User: What stands out on this target is an arginine in a loop near the start of its chain, a positive charge that a binder could answer with an acid. The target is the DUF4926 domain-containing protein from Candidatus Pacearchaeota, and the chain may be just one domain of it.
Target: MNTKYKRHQKVKLLQAPDPEDVEYHTENLANEEAAQTTPIEAGMLGEINVILQNGTYHVKILDDKGQELAYAPFDEDSLEAAD
Starting binder: SRARRILFAIRRMLRKLLDQAEAFQEEIENASANEKEKILQKVLSNLEIIKEIKKLLFKQAKKFGGNNSLVKLGYAMLERVFYAYEDLEEFARQ

The predicted pose of the binder on its target:
């Protein structure tokens, strides 16, 4: 499949995702509430995970330490290359 | 609560299936016809697991109602997983 972004590619968010689409990364229930207080905003970095034929990219949204904070779907126009 | 723990476990299973889908996407890109057949068997096996997760999520939705935010997120994640595995099945059969 020929796509603008490739799996594992670093990207920057051009738009905040719909909050209802955001799955915050957590190892247990206690951590879920803390993760959900961090807003996902334009300018944050991510890494491409799954790419769908319908033009949707699943993105691992990264915190300041490069660890996954959240996971959400984005269209091509909501992303730009980070490198 | 027990029901929140079940919904949390469902989300973790669905996310694990998405990470496996990404690995399958990478594997298929350079796969031979014989390798694609082996990948297809794994994809079909995971589709059966996804169908079982759908049944579990439906059972929780009946208990909490469809407007519960954890139930809604579960269904959104389930839809993402189905789209990913439908794509994988198509690619593996090519």
């Amino acid at each position: 499949m020929n796509t603008k972004y490739k799996r594992h590619q670093k990207v920057k968010l051009l738009q905040a995702p719909d909050p209802e689409d955001v799955e915050y990364h957590t190892e247990n229930l206690a951590n879920e509430e803390a993760a959900q207080t961090t807003p996902i905003e334009a300018g944050m970095l991510g890494e491409i995970n799954v790419i769908l034929q319908n033009g949707t990219y699943h993105v691992k949204i990264l915190d300041d330490k490069g660890q996954e904070l959240a996971y959400a779907p984005f269209d091509e126009d909501s992303l730009e290359a980070a490198d | 609560s027990r029901a929140r723990r079940i919904l949390f476990a469902i989300r973790r299973m669905l996310r694990k299936l998405l990470d496996q889908a990404e690995a399958f996407q990478e594997e298929i890109e350079n796969a031979s016809a014989n390798e694609k057949e082996k990948i297809l068997q794994k994809v079909l096996s995971n589709l059966e697991i996804i169908k079982e997760i759908k049944k579990l999520l439906f059972k929780q939705a009946k208990k909490f109602g469809g407007n519960n935010s954890l139930v809604k997120l579960g269904y959104a994640m389930l839809e993402r997983v189905f789209y990913a595995y439908e794509d994988l099945e198509e690619f593996a059969r090519q």
What meets that arginine, and what lies around it?

Model: The target's R7 faces helix 1 of the binder, a 94-residue minibinder, where E22 and E29 both form salt bridges with it. Further along helix 1, F8, R11 and R12 reach the target's stretch from T26 to E32. Helix 3 lies alongside, running from the target's acidic D21 and E23 to its Q53. All of this, structures and rankings alike, comes from computational prediction at the interface, not from measurement. Each trial is compared with the parent sequence, the best design so far, and only an edit that ranks better is carried forward.

User: Start at that arginine, then. What does E22Q/F91H do, with an acid becoming its amide on helix 1 and a phenylalanine becoming histidine near the end of helix 3?

Model: It ranks far worse. E22 pairs with the target's R7 and hydrogen-bonds to its H8; Q22 keeps the hydrogen bond and the packing but, being neutral, loses the salt bridge. F91 packs on the target's M1 and Q53, while H91 holds only Q53. Either loss could matter, and the pair doesn't separate them.

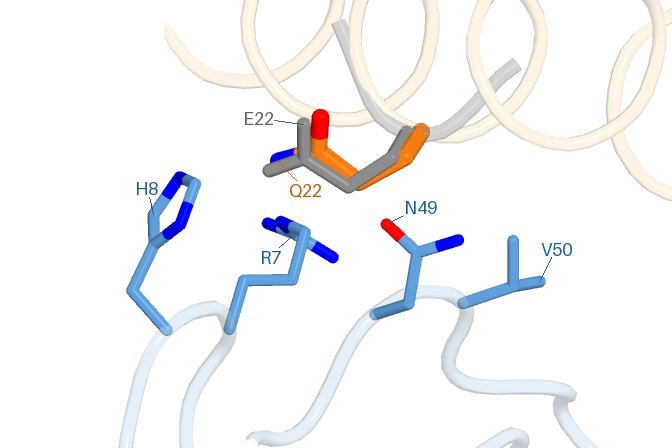
E22Q beside the target's R7, H8, N49 and V50, with the old side chain gray, the new one orange and the target's residues blue. The close-ups each come from a single predicted structure, whose polar contacts are dashed; a bond that most other predictions lack is treated as absent in the text.

User: And F8M, which swaps an aromatic ring for a flexible chain near the start of helix 1?

Model: F8M ranks worse. F8 packs across the target's T26, E27, N28 and L29, whereas M8 makes only slight contact with T26, L29 and E32. R11 gains contacts with the target's E23 and Y24, but R12 loses its hydrogen bond to the backbone of E27. The likely reason is that methionine fills less of this surface than the ring does.

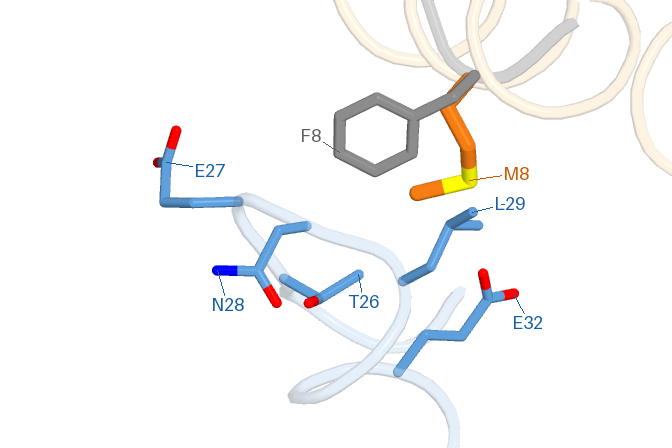
F8M with the target's T26, E27, N28, L29 and E32.

User: Next is D19N/M77W: an acid made neutral on helix 1, and a much larger side chain on helix 3.

Model: This pair is predicted to be strongly deleterious. In the parent sequence D19 hydrogen-bonds to the target's N49 and M77 packs on its E23. With both edits, the prediction doesn't settle on a reliable way of docking, so there are no new contacts to interpret, and the blame can't be divided.

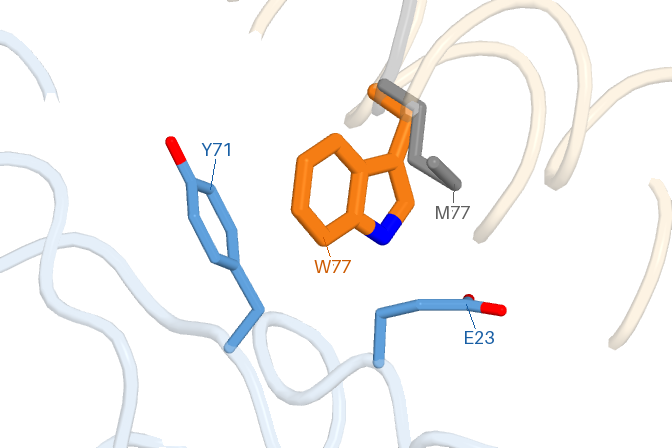
M77W near the target's E23 and Y71.

User: What if position 91 changes alone, as F91Q?

Model: Predicted affinity decreases by a large margin. F91 packs on the target's M1 and Q53; Q91 just grazes Q53, and neighbouring E90 loses its hydrogen bond to that same residue. A polar amide probably can't replace the greasy contact with M1. This edit stands alone, so the loss belongs to position 91.

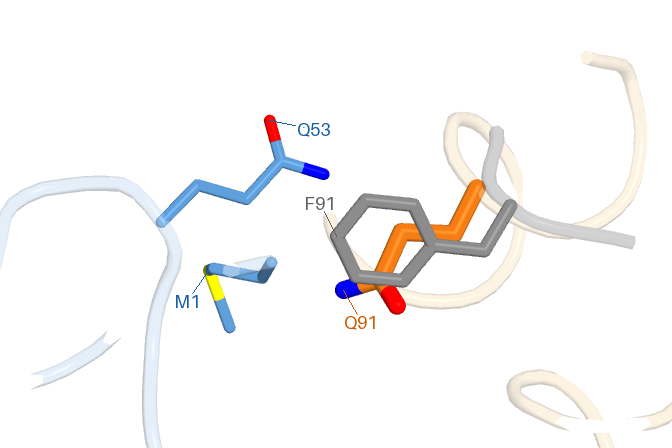
F91Q at the target's M1 and Q53.

User: Then E22T/D87V, which removes an acid from each of the two helices?

Model: Again, far worse. T22 keeps a hydrogen bond to the target's R7 but not the salt bridge or the contact with H8. D87 hydrogen-bonds to the side chain and backbone of the target's Q53, and V87 holds nothing steadily. Valine's side chain can't hydrogen-bond, which fits the loss at Q53, though the two edits' shares remain unknown.

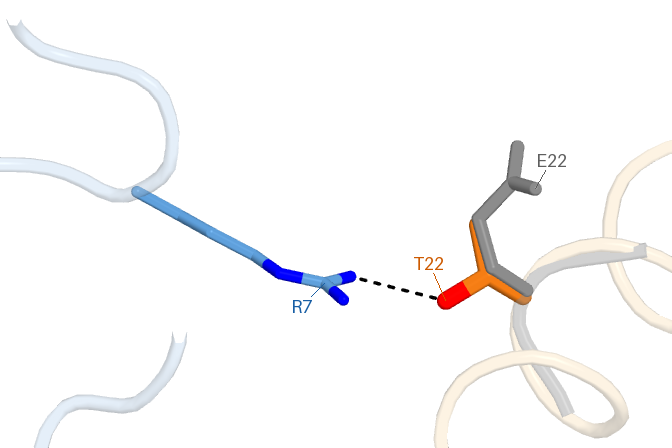
E22T near the target's R7, with the old binder laid onto the new pose.

User: A21F puts a large ring in place of a tiny side chain in the middle of helix 1. How does it fare?

Model: It ranks far lower. A21 lies lightly against the target's V50, and F21 leaves the model without a docking it can trust. A plausible reading is that the helix sits too close to the target's strand here for a side chain of that size.

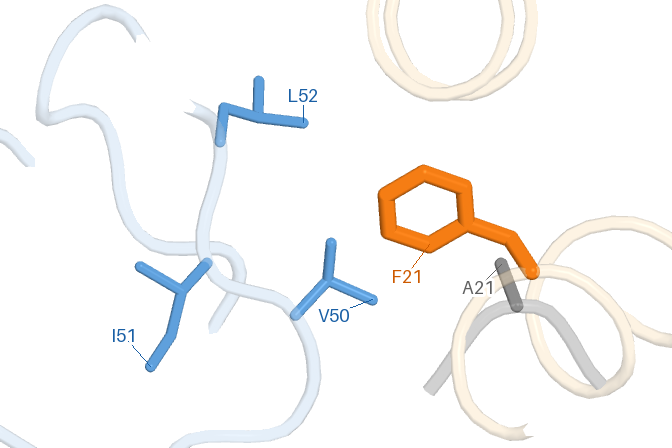
A21F facing the target's V50, I51 and L52.

User: And L70F, one greasy side chain for a bigger one, at the start of helix 3's contact face?

Model: L70F is predicted to be neutral, so it isn't carried forward. L70 makes only a light contact with the target's E32, and F70 does little more, brushing E32 and Q36. R12 loses its hydrogen bond to the backbone of E27, with no visible cost in rank. The position seems to sit at the margin of the interface.

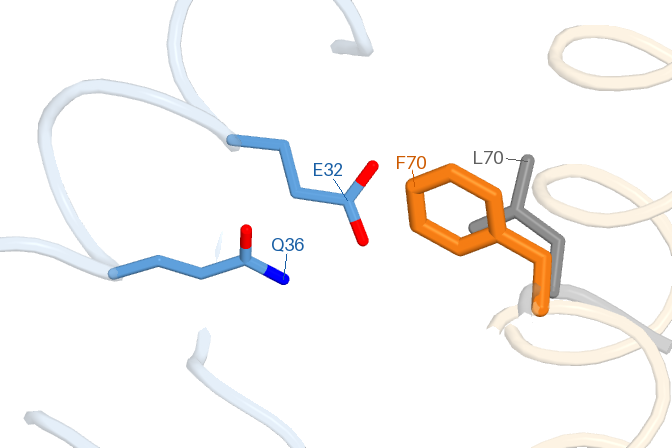
L70F at the target's E32 and Q36.

User: A84N, on helix 3, trades a small nonpolar side chain for a larger polar one. Where does that land?

Model: Much worse than the parent sequence. A84 sits lightly against the target's V50 and L52, and with N84 no dependable pose emerges. Both the added bulk and the polarity suit those two greasy residues poorly, and this trial can't say which counts more.

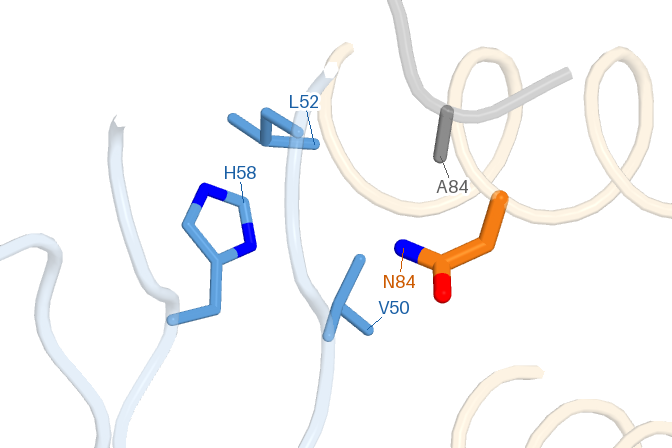
A84N near the target's V50, L52 and H58.

User: One position earlier, Y83E replaces an aromatic ring with an acid.

Model: Y83E ranks better, and E83 joins the parent sequence. Y83 packs on the target's L52; E83 instead hydrogen-bonds to its H58. Elsewhere, R15 moves away from the like charge of the target's K60 and forms a salt bridge with E23. R12 loses its hydrogen bond to E27, but R11 gains one to the backbone of Y24. The polar partner for H58 probably helps, along with the eased charges around R15.

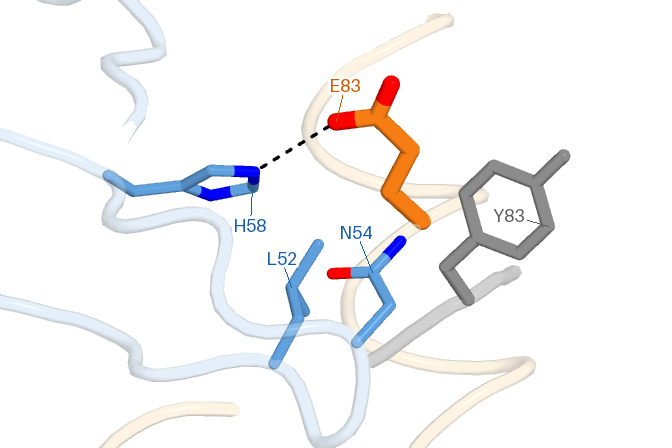
Y83E with the target's L52, N54 and H58.

User: With E83 in place, what does M77F do on its own?

Model: It ranks lower. M77 packs on the target's E23, and F77 packs on both E23 and Y71. That is more contact, not less, so the contacts don't explain the drop.

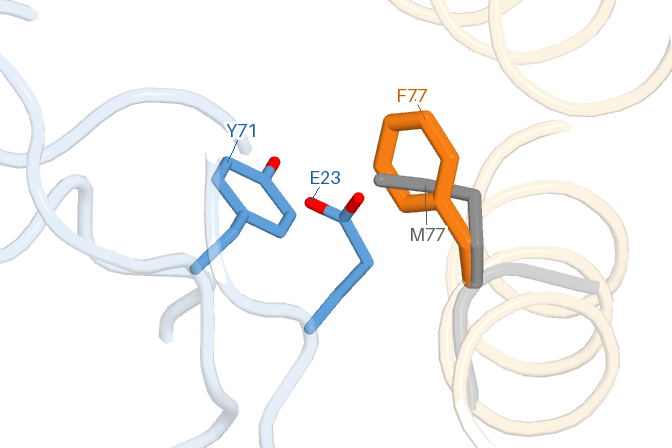
M77F beside the target's E23 and Y71.

User: L70V/R80Q shortens a greasy side chain and removes a positive charge, both on helix 3. What follows?

Model: Predicted affinity decreases, and the binder docks differently. R80 hydrogen-bonds to the backbone of the target's D21 and packs on H58, Y71 and P73; Q80 turns up at I51 and L52 instead. V70 only skims E20 and D21. Losing the positive charge near D21 may loosen the original docking, but the edits came together.

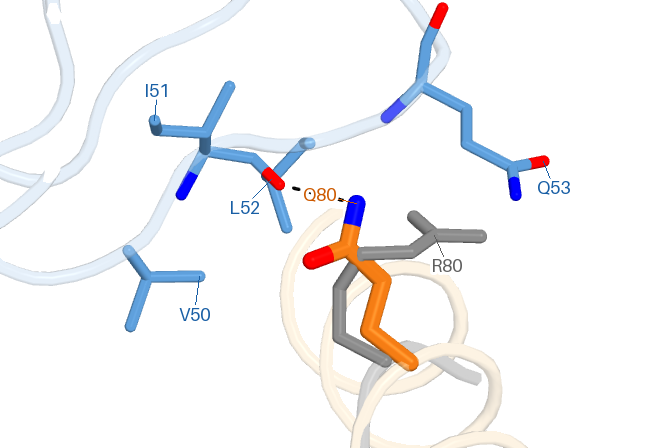
R80Q near the target's V50, I51, L52 and Q53, with the old binder laid onto the new pose.

User: Back at the arginine's neighbour, how about E22S alone?

Model: No real change: E22S ranks about level, and E22 stays. In this parent sequence E22 hydrogen-bonds to the target's H8 and packs on N49 and V50, with no salt bridge to R7 in the model. S22 hydrogen-bonds to N49 instead, through both side chain and backbone. One polar contact seems to stand in for another.

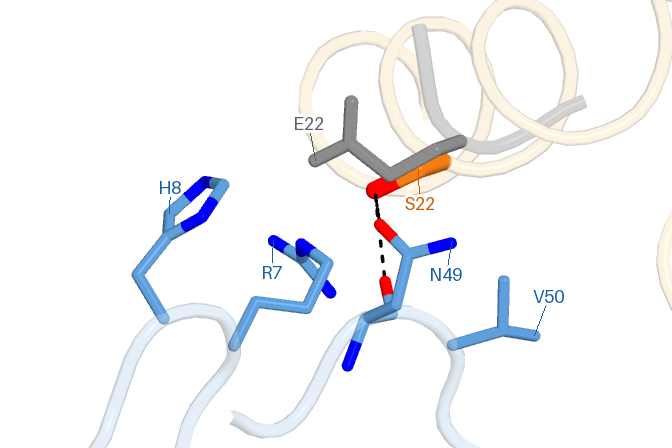
E22S among the target's R7, H8, N49 and V50.

User: R80Q/E83I combines the neutral amide at 80 with a greasy side chain at 83.

Model: That combination ranks far worse, and the docking shifts again. Q80 leaves D21 for the target's V50 and L52. E83 gives up its hydrogen bond to H58, and I83 merely touches Q53. Isoleucine's side chain has no polar group to offer H58, a likely part of the cost, but the pair can't isolate it.

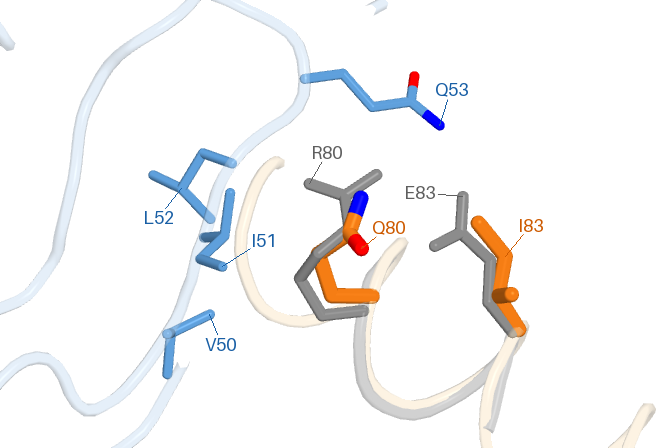
R80Q and E83I near the target's V50, I51, L52 and Q53, with the old binder laid onto the new pose.

User: A76R adds a long, positively charged side chain to helix 3. Does the target accept it?

Model: Yes, it is predicted to be beneficial, and R76 enters the parent sequence. A76 merely packs on the target's D21, while R76 forms salt bridges with both E20 and D21. D19 also regains its hydrogen bond to N49, though R15 is again close to K60. Opposite charges are the simplest explanation: this corner of the target is acidic.

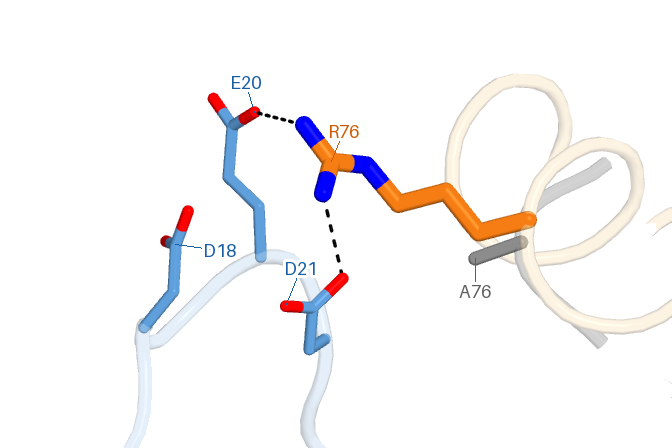
A76R at the target's D18, E20 and D21, with the old binder laid onto the new pose.

User: Now R4V/M77F, which loses a positive charge early in helix 1 and brings the ring back at 77.

Model: It ranks far lower. F77 packs on the target's E23 just as M77 does, and position 4 makes only faint contact either way, with E32 before and E33 after. The visible damage is elsewhere: R11 loses its salt bridge with E32 and its hydrogen bond to Y24, and R15 loses its salt bridge with E23. Nothing shows which edit causes this.

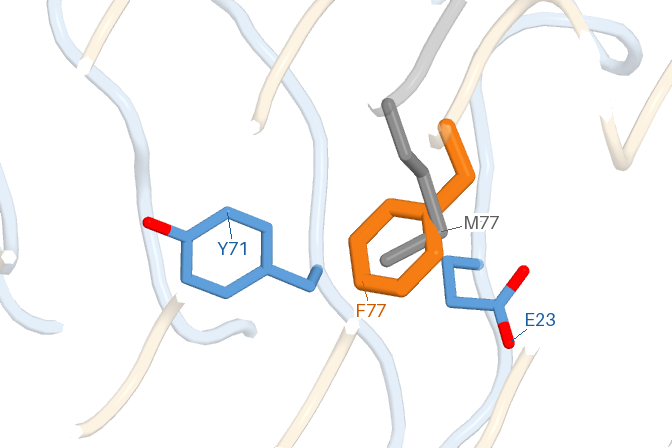
M77F near the target's E23 and Y71.

User: K72R/R80Q keeps the charge at 72 but drops it at 80. What is the verdict?

Model: The pair ranks better, and both edits are carried forward. K72 already forms a salt bridge with the target's E20; R72 keeps it and packs there too. R80 gives up its salt bridge with D21, while Q80 hydrogen-bonds to H58 and packs on it and P73. L73 also gains packing on D21 and V22. With R76 already pairing with D21, the charge at 80 may be easier to spare, though the credit can't be split between the edits.

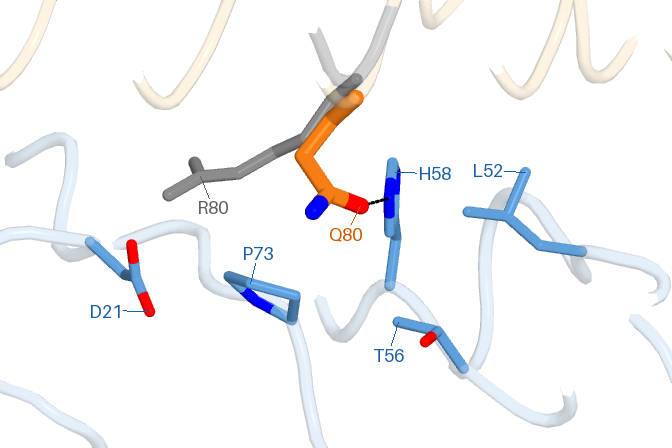
R80Q with the target's D21, L52, T56, H58 and P73.

User: D87L, then: an acid for a greasy side chain, this time alone.

Model: Far worse, with a different docking. D87 hydrogen-bonds to the side chain and backbone of the target's Q53, and L87 finds no lasting contact. Leucine's side chain can't hydrogen-bond, so the loss of that anchor is the likely reason.

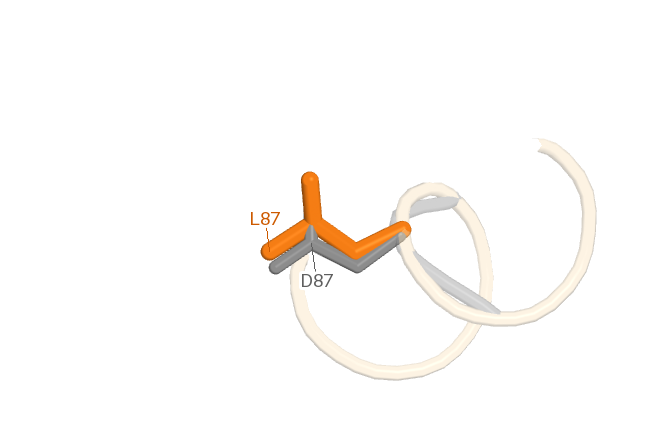
D87L, with the old binder laid onto the new pose and no target residue close enough to be drawn.

User: And R11N on helix 1, a long positive side chain cut to a short neutral one?

Model: R11N is predicted to be highly deleterious. R11 forms salt bridges with the target's E23 and E32 and hydrogen-bonds to the backbone of Y24. N11 yields no docking the model can stand behind. Asparagine has neither the charge nor the length to replace those contacts, which probably explains the fall.

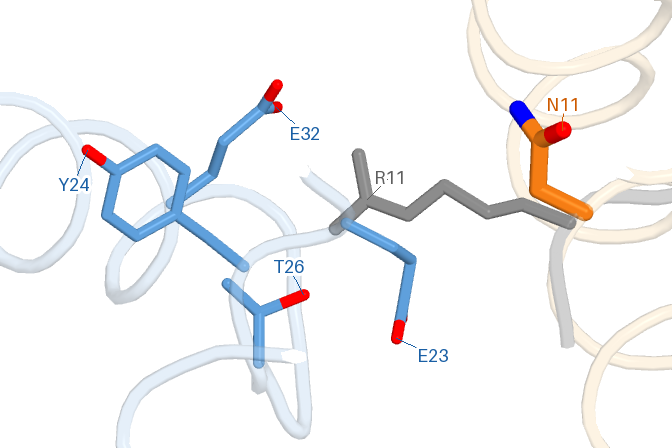
R11N near the target's E23, Y24, T26 and E32, with the variant laid onto the earlier design's pose.

User: So which sequence ranks best overall?

Model: The parent sequence carrying Y83E, A76R, K72R and R80Q. It ranks far better than the starting binder, and its interface is predicted with confidence, though whether it truly binds is unknown.
Best-ranked binder: SRARRILFAIRRMLRKLLDQAEAFQEEIENASANEKEKILQKVLSNLEIIKEIKKLLFKQAKKFGGNNSLVRLGYRMLEQVFEAYEDLEEFARQ

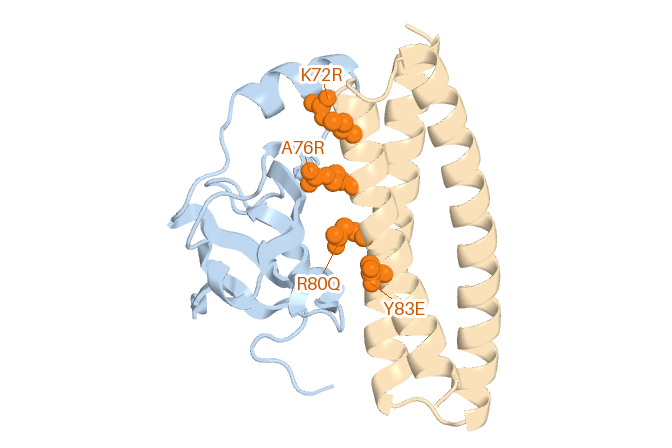
The whole complex, with the target pale blue, the binder pale orange and the side chains that differ from the start shown as orange spheres.

User: What does this target want from a binder, then?

Model: The predictions favor positive charge against its acidic patch. R11 answers E23 and E32, R76 answers D18, E20 and D21, and R72 answers E20. The evidence is firmest for R11 and R76, which were each tested alone.

At the other end of helix 3, they favor a side chain at 87 that can hydrogen-bond to the target's Q53, as aspartate does, and phenylalanine at 91 to cover M1 and Q53. Phenylalanine also beats methionine at 8, near L29.

Near H58, polar side chains do well. Glutamate outranks tyrosine at 83. Glutamine at 80 ranks better only alongside K72R, with R76 already present; two earlier pairs containing it rank worse.

Facing R7, glutamate at 22 is a reasonable default rather than a strict need: serine alone ranks level, while glutamine and threonine appear only in losing pairs.

What to avoid is bulk at 21, a larger polar side chain at 84, and aromatic rings at 77, where phenylalanine alone ranks worse than methionine for reasons the contacts don't show. Position 70 tolerates phenylalanine and offers little to gain.